# Side-chain swaps in a minibinder against a PCRF domain-containing protein

A tryptophan, the only one in the site, sat at one end of a largely helical surface on the target, a PCRF domain-containing protein from Pseudomonadota. All structures and binding effects described here were computed, and none was checked by experiment.

Target sequence, possibly a single domain of the protein: MSVFMEMLPVVEEQTNHWESIVDEKDALKTEIKRLNAQATQAKMDLHDLAEDLPIGWENILELANRTYAAYRDLTAARARLASFPGG

Starting minibinder, 68 residues: MKKKGKEESKTVKKLKKIIKQIIYALDKGLDDKAYRKLLKKLKKYPKKQAKLAAKAKKKKKKKKKKKD

Backbone model:
Amino acid sequence: MSVFMEMLPVVEEQTNHWESIVDEKDALKTEIKRLNAQATQAKMDLHDLAEDLPIGWENILELANRTYAAYRDLTAARARLASFPGG
Amino acid sequence: MKKKGKEESKTVKKLKKIIKQIIYALDKGLDDKAYRKLLKKLKKYPKKQAKLAAKAKKKKKKKKKKKD
């Protein structure tokens, strides 16, 4: 029941796969962090804009579009991450 | 300094409600169709709201704001 029992023959074949998967997964995690920050900031800005209406009305459409796009991208990226094997 | 002294217009109330619905849908992350419908509604409202806001500003400017 040893945890450092690594690198069995099966793992060797998967080493080629895990290298590619780890690179993609790591890049995706980094992208999700970035998307999450953008989406959160845009959502907060949209909330603040709503409180100030009718001041700032001319920014409603642009900010709503930006917020939607950020969350759509974030949601898609999270779904992709969830589809990686091993979680 | 008189905030909320004036009654919010029906259009402003509706815009706030639509924005709140967008934020709620974003938090749920579930319904792309709902987002698109709400964005479409917002596209129609900004033009109408701009007209109302400009009118309200002119009326207020005439009555009170002379110094600013």

That tryptophan, target W57, met Q49 and A50 on the binder's second helix, which also covered target I60, L61, A64 and Y68. The binder's first helix ran from target L53 and P54 past L46 and H47 to K43 and Y71. Each candidate was built on, and compared with, the working design, meaning the best one so far.

## I19→Y/Y35→F

There was reason to expect that I19→Y/Y35→F weakened binding. In the first helix, binder I19 had rested on target L46 and A50, whereas tyrosine met L53 instead. In the second, binder F35 kept target Y68 and added A64. Binder V12 also lost target L53 and P54, and binder I23 lost target K43. The bulky tyrosine may have unseated its helix, but the swaps were not separated. The starting design stayed.

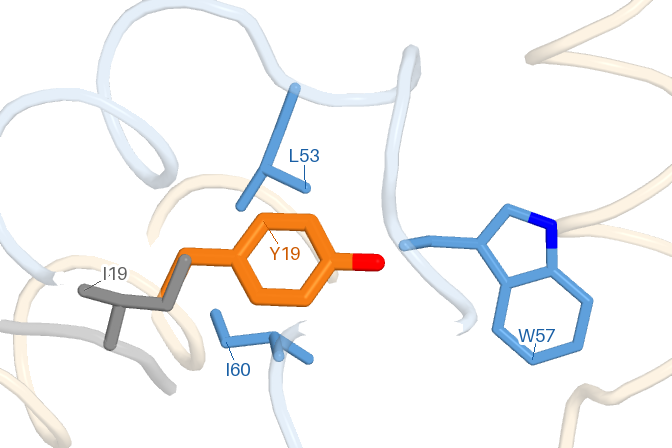
Binder I19→Y near target L53, W57 and I60, with the old binder laid onto the new pose, the old side chain gray, the new one orange and target residues blue. These views use one predicted model apiece and draw its polar contacts as dashes; the text goes by what most predictions agree on, which may be fewer bonds.

## I19→F/Y35→L

The predicted outcome of I19→F/Y35→L was a less stable complex. Binder F19 kept target L46 and A50 and added L49 and L53, while binder position 35 traded target Y68 for Y71. The pose shifted, bringing binder P46 against target I60. The extra contacts may have come at the cost of overall fit, and the pair was dropped.

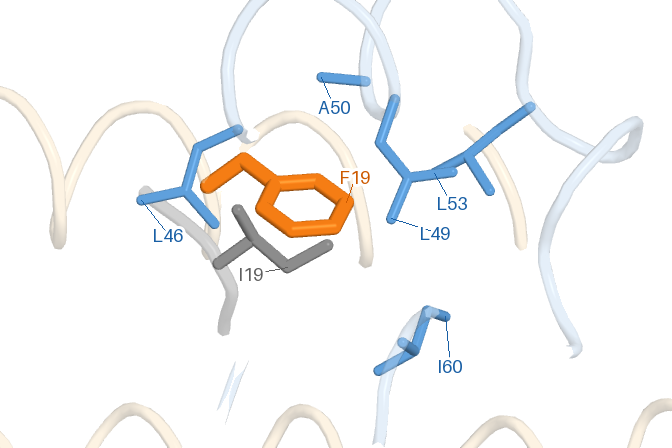
Binder I19→F with target L46, L49, A50, L53 and I60.

## I19→V

The I19→V variant was predicted to keep the working design's affinity. Valine, branched like isoleucine but a carbon smaller, still reached target L46 and A50, which probably explained the tolerance. Binder L26 gained target Y68, and binder Y35 formed a hydrogen bond to the backbone of target N65, without net benefit. I19 was retained.

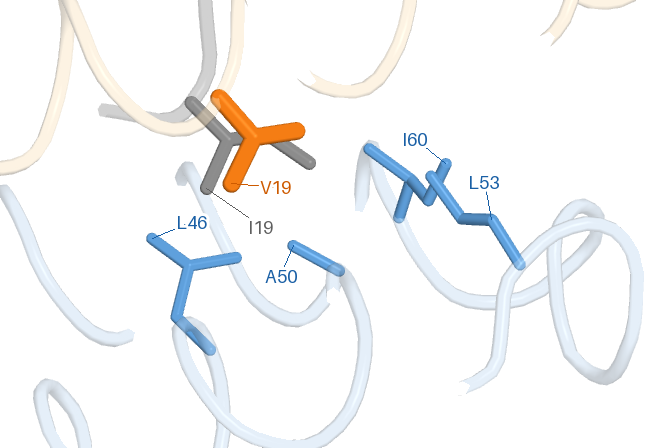
Binder I19→V with target L46, A50, L53 and I60.

## I23→T

Following I23→T, the target was expected to be bound as well as before. Binder I23, in the first helix, had touched target K43 and H47; the smaller, more polar threonine kept only K43. The extra contacts of binder L26 and Y35 seen with I19→V reappeared, so the loss of target H47 was perhaps minor or offset. The swap was not adopted.

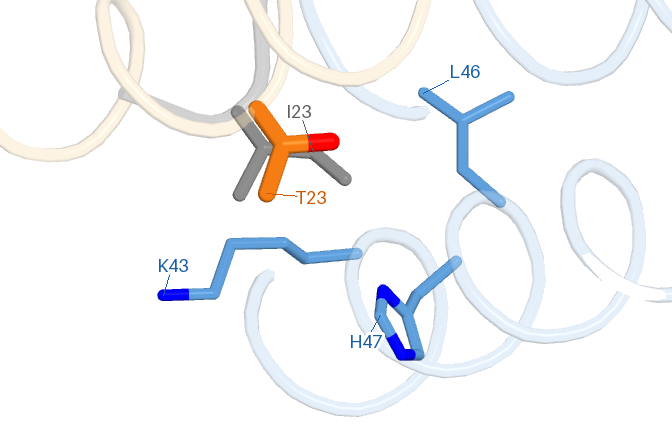
Binder I23→T with target K43, L46 and H47.

## L30→F

The models gave reason to expect much stronger binding from L30→F. Binder L30, in the loop between the helices, had made no lasting contact with the target. Phenylalanine lay against target Y68, Y71, R72 and T75. Its broad, flat ring plausibly suited a patch made of tyrosine rings and the nonpolar parts of arginine and threonine. This candidate became the working design.

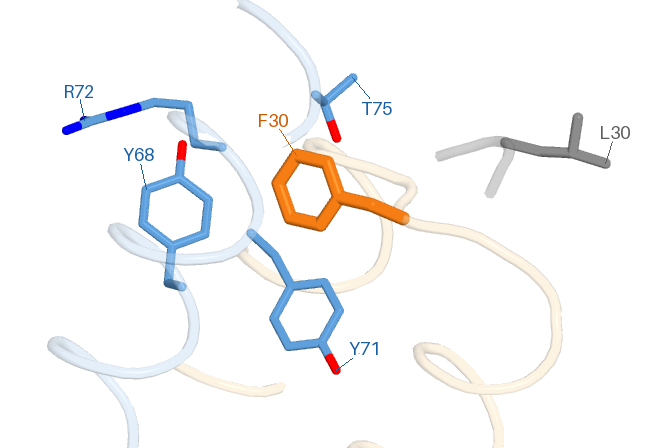
Binder L30→F with target Y68, Y71, R72 and T75, the old binder laid onto the new pose.

## L26→Y/L39→F

The computed outcome of L26→Y/L39→F was a greatly destabilized complex. In the first helix, binder L26 had lain against target K43 and Y71. Tyrosine kept K43, left Y71 and reached target A39 and T67, hydrogen bonding to the latter's backbone. In the second helix, binder F39 kept target A64 but exchanged Y68 for N65. Both positions thus lost a target tyrosine, suggesting that one or both rings were too bulky to sit as leucine had. The leucines stayed.

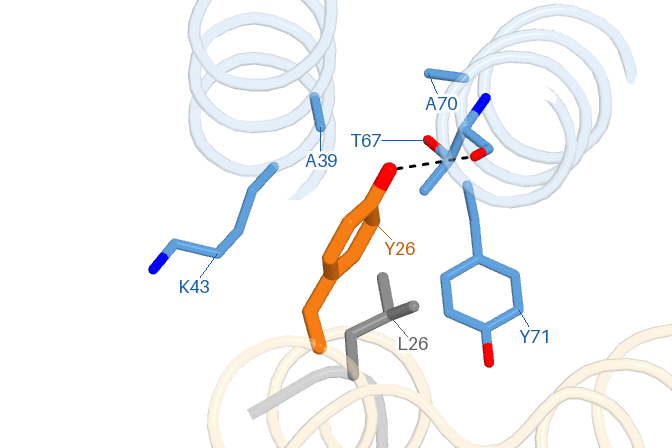
Binder L26→Y with target A39, K43, T67, A70 and Y71.

## I23→L/A53→M

The I23→L/A53→M variant was predicted to match the working design in affinity. Binder L23 added target L46 to K43 and H47, and binder M53, in the second helix, met target W57 as alanine had. Binder K60 lost target I55. The extra nonpolar surface apparently bought nothing overall, and neither swap was kept.

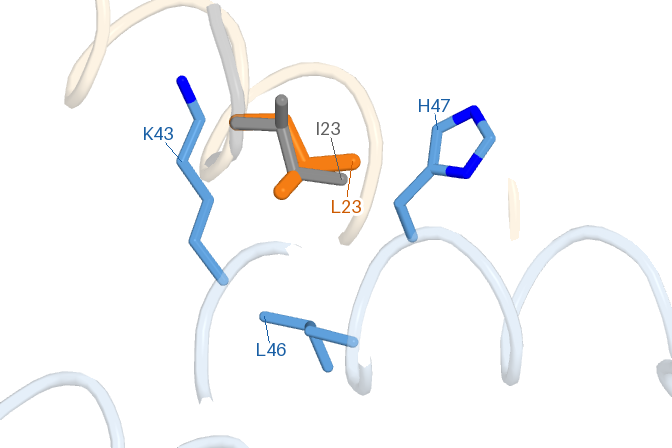
Binder I23→L with target K43, L46 and H47.

## A50→S

After A50→S, the target was modeled as being bound equally well. In the working design, binder A50 no longer held its starting contact with target W57, and serine found no regular partner either. A small hydroxyl group with nothing to engage seemed to matter little, so the working design was unchanged.

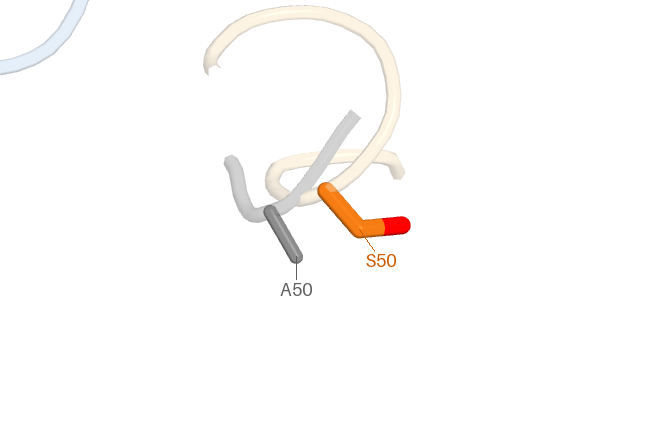
Binder A50→S, with no target residue near enough to be drawn.

## V12→F

Binding was expected to be neither stronger nor weaker with V12→F. Binder V12, in the first helix, had covered target loop residues L53 and P54. Phenylalanine kept P54 and traded L53 for target W57. Meanwhile binder Q49 and A53 lost that tryptophan, and binder K60 lost target I55. The ring may simply have replaced existing packing, and it was not carried forward.

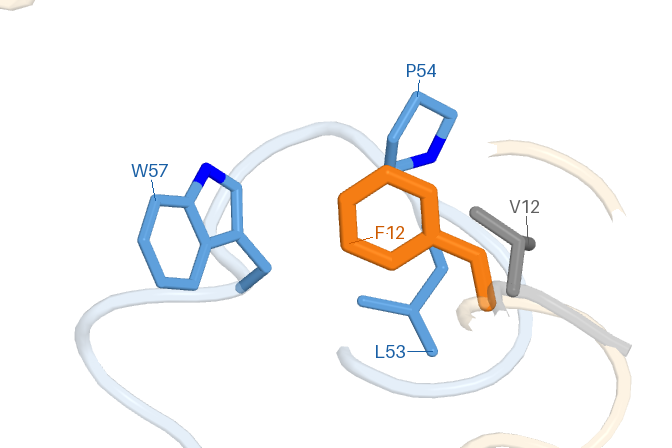
Binder V12→F with target L53, P54 and W57.

## A53→W

The predicted outcome of A53→W was a complex of unchanged stability. Binder A53 had touched target W57, and the much larger tryptophan reached target P54 as well. Binder A50 regained target W57, but binder Q49 lost it and binder L15 lost target I60. Gains and losses seemed to cancel, and alanine stayed.

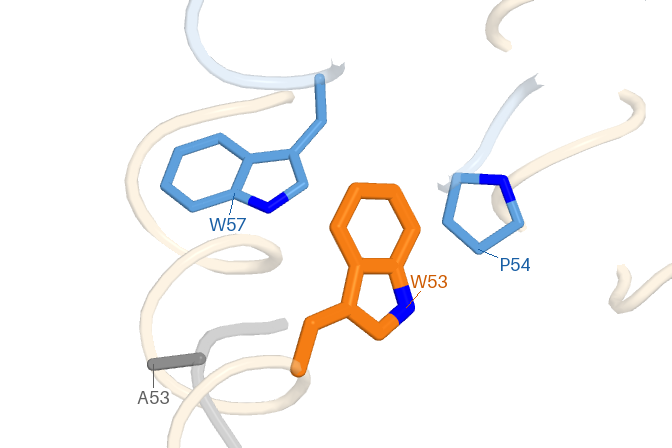
Binder A53→W with target P54 and W57, the old binder laid onto the new pose.

## I22→V/K60→R

The I22→V/K60→R variant was predicted to lose affinity. Binder position 22, in the first helix, only grazed target L46 with either side chain. Far along the second helix, binder K60 had leaned on target I55, while arginine kept the charge but not the contact. Other candidates had shed that contact harmlessly, so the contacts did not explain the decline. The pair was discarded.

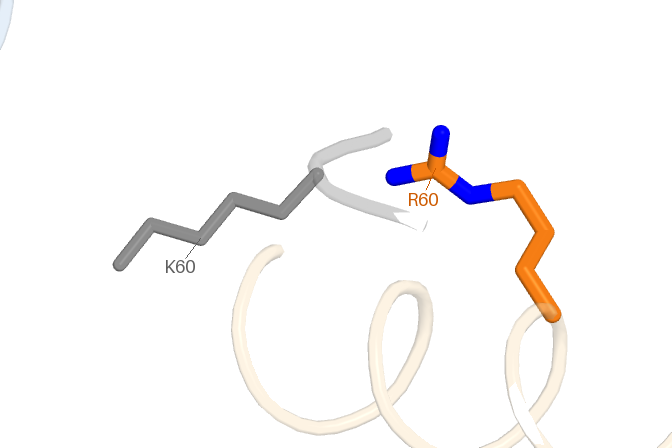
Binder K60→R, the old binder laid onto the new pose, with no target residue near enough to be drawn.

## F30→L/A56→Y

Following F30→L/A56→Y, the target was expected to be bound less well. Back in the binder's loop, leucine held target Y68 but gave up Y71, R72 and T75. Binder Y56, in the second helix, touched target P54 and I55 just as alanine had. Binder D32 and R36 stopped packing against target Y68, binder L26 moved from target K43 to T67, and binder Y35 gained hydrogen bonds to target N65. Given the result of L30→F alone, the missing ring was the likelier cause, though Y56 was not isolated. Neither swap was kept.

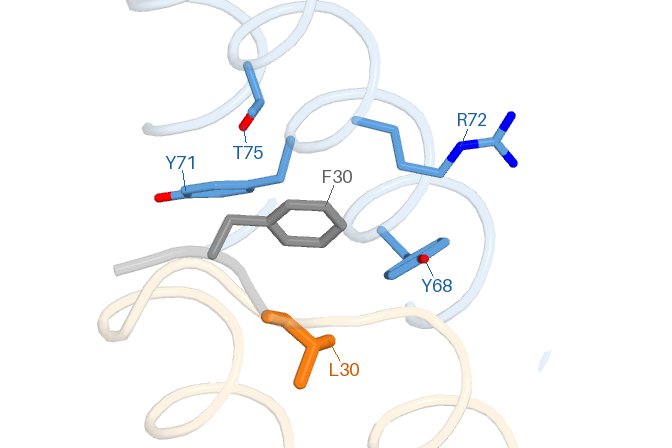
Binder F30→L with target Y68, Y71, R72 and T75.

## D27→N/L52→F

There was no reason to expect stronger or weaker binding from D27→N/L52→F. Binder D27, late in the first helix, had formed a salt bridge with target K43, and neutral asparagine made a hydrogen bond instead. Binder position 52, in the second helix, met target W57 with either side chain. The charge at binder position 27 appeared dispensable, at least in this pairing. The working design stood.

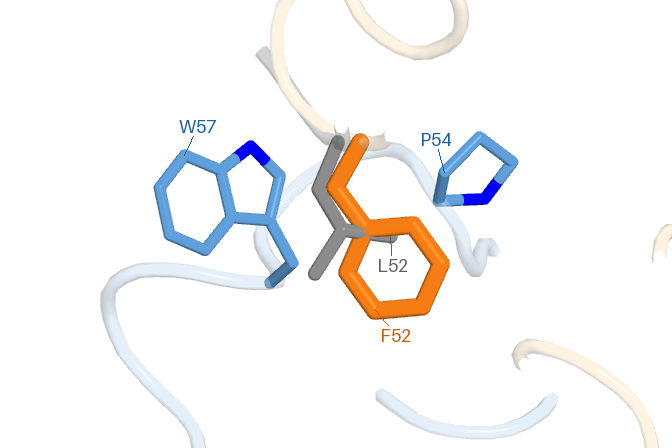
Binder L52→F with target P54 and W57.

## K59→M

As computed, K59→M left the complex about as stable as before. Binder K59, in the second helix, had hydrogen bonded to the backbone of target D52 and L53 and touched I55. Methionine, lacking the amine, lost those bonds and lay against target P54 and I55. Nonpolar packing may have compensated for the polar contacts. Lysine was retained.

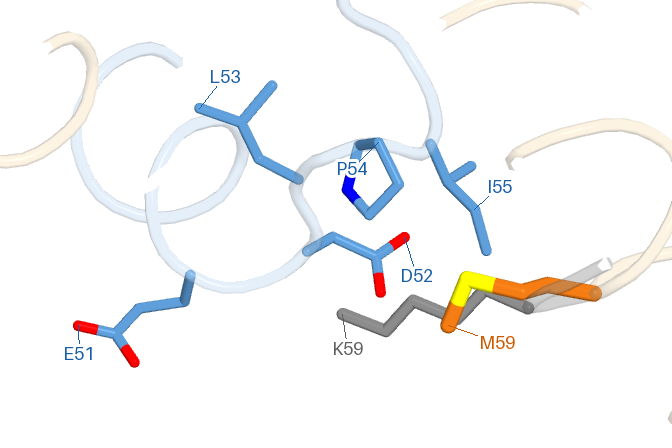
Binder K59→M with target E51, D52, L53, P54 and I55.

## R36→Y

The R36→Y variant was expected to lose affinity. In the starting design, binder R36 of the second helix had sat near the like charge of target R72, but in the working design it both lay against target Y68 and hydrogen bonded to it. Tyrosine kept only the packing. The lost bond or the stiffer side chain may have been responsible, and arginine stayed.

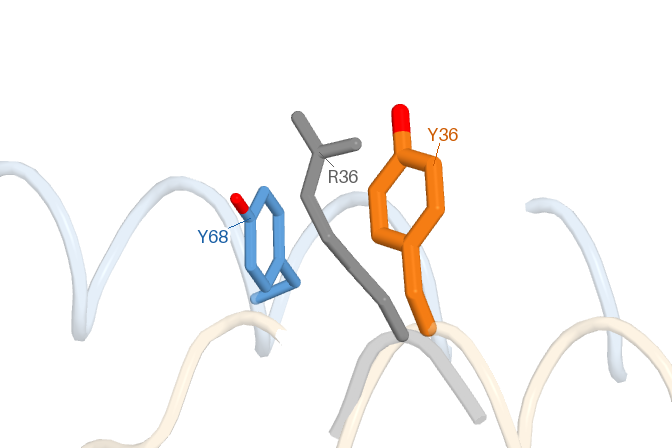
Binder R36→Y with target Y68.

## F30→G

After F30→G, the target was predicted to be bound far less well. The binder's loop position lost its hold on target Y68, Y71, R72 and T75. Binder L26 also lost target K43, and binder A53 lost target W57. This single swap supported the importance of the ring, although glycine may also have loosened the loop. F30 was kept.

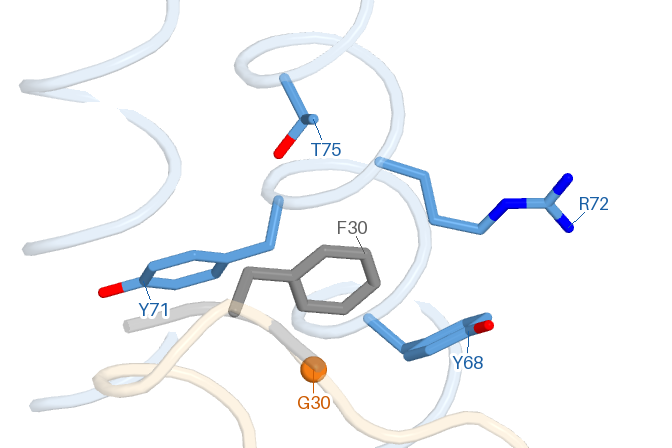
Binder F30→G with target Y68, Y71, R72 and T75.

## P46→A/A50→S

There was reason to expect much stronger binding from P46→A/A50→S. In the second helix, binder P46 had only brushed target L61, whereas alanine settled against it. Binder S50 engaged target W57, and binder L42 added target L61, while binder K60 lost target I55.

Proline lacks the backbone hydrogen that a helix uses for bonding, so its removal may have let this stretch sit more snugly. A50→S alone had been neutral, which pointed to P46→A or to cooperation between the swaps; P46→A was never tried alone. Both were carried forward.

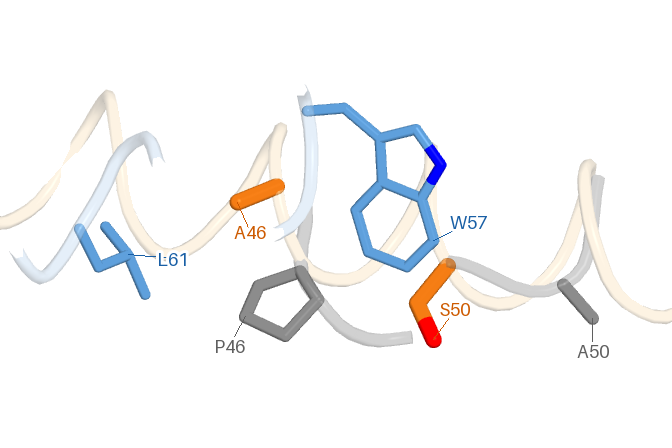
Binder P46→A/A50→S with target W57 and L61.

## L30→F/P46→A/A50→S and the target's preferences

The best design overall carried L30→F/P46→A/A50→S. It was predicted to bind far better than the start, with a confidently modeled interface.

Final sequence: MKKKGKEESKTVKKLKKIIKQIIYALDKGFDDKAYRKLLKKLKKYAKKQSKLAAKAKKKKKKKKKKKD

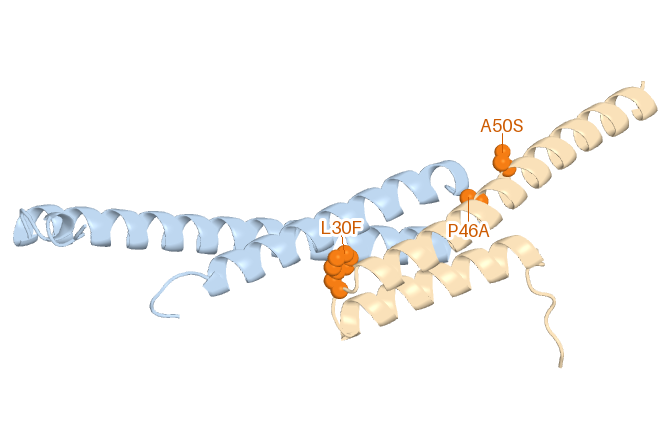
The whole final complex, with the target pale blue, the binder pale orange and the side chains changed by L30→F/P46→A/A50→S as orange spheres.

The predictions most clearly favored phenylalanine at binder position 30, facing target Y68, Y71, R72 and T75, over leucine or glycine. They also favored the small pair A46 and S50 in the binder's second helix, against target L61 and W57.

Between these regions, the favored design used aliphatic side chains: binder I19, or equally valine, on target L46 and A50, binder L26 on target K43 and Y71, and binder L39 on target A64 and Y68. Binder D32, Y35 and R36 surrounded that same Y68, with arginine preferred to tyrosine at position 36. Binder position 23 tolerated threonine, and position 27 supplied a polar partner for target K43.

The predictions argued against the paired swaps that put aromatic rings at binder position 19 or at 26 and 39, and, less directly, against proline at 46. Larger side chains at binder positions 12, 52 and 53 brought no predicted gain around target W57, so added bulk was favored only where the binder's loop faced the target's tyrosines.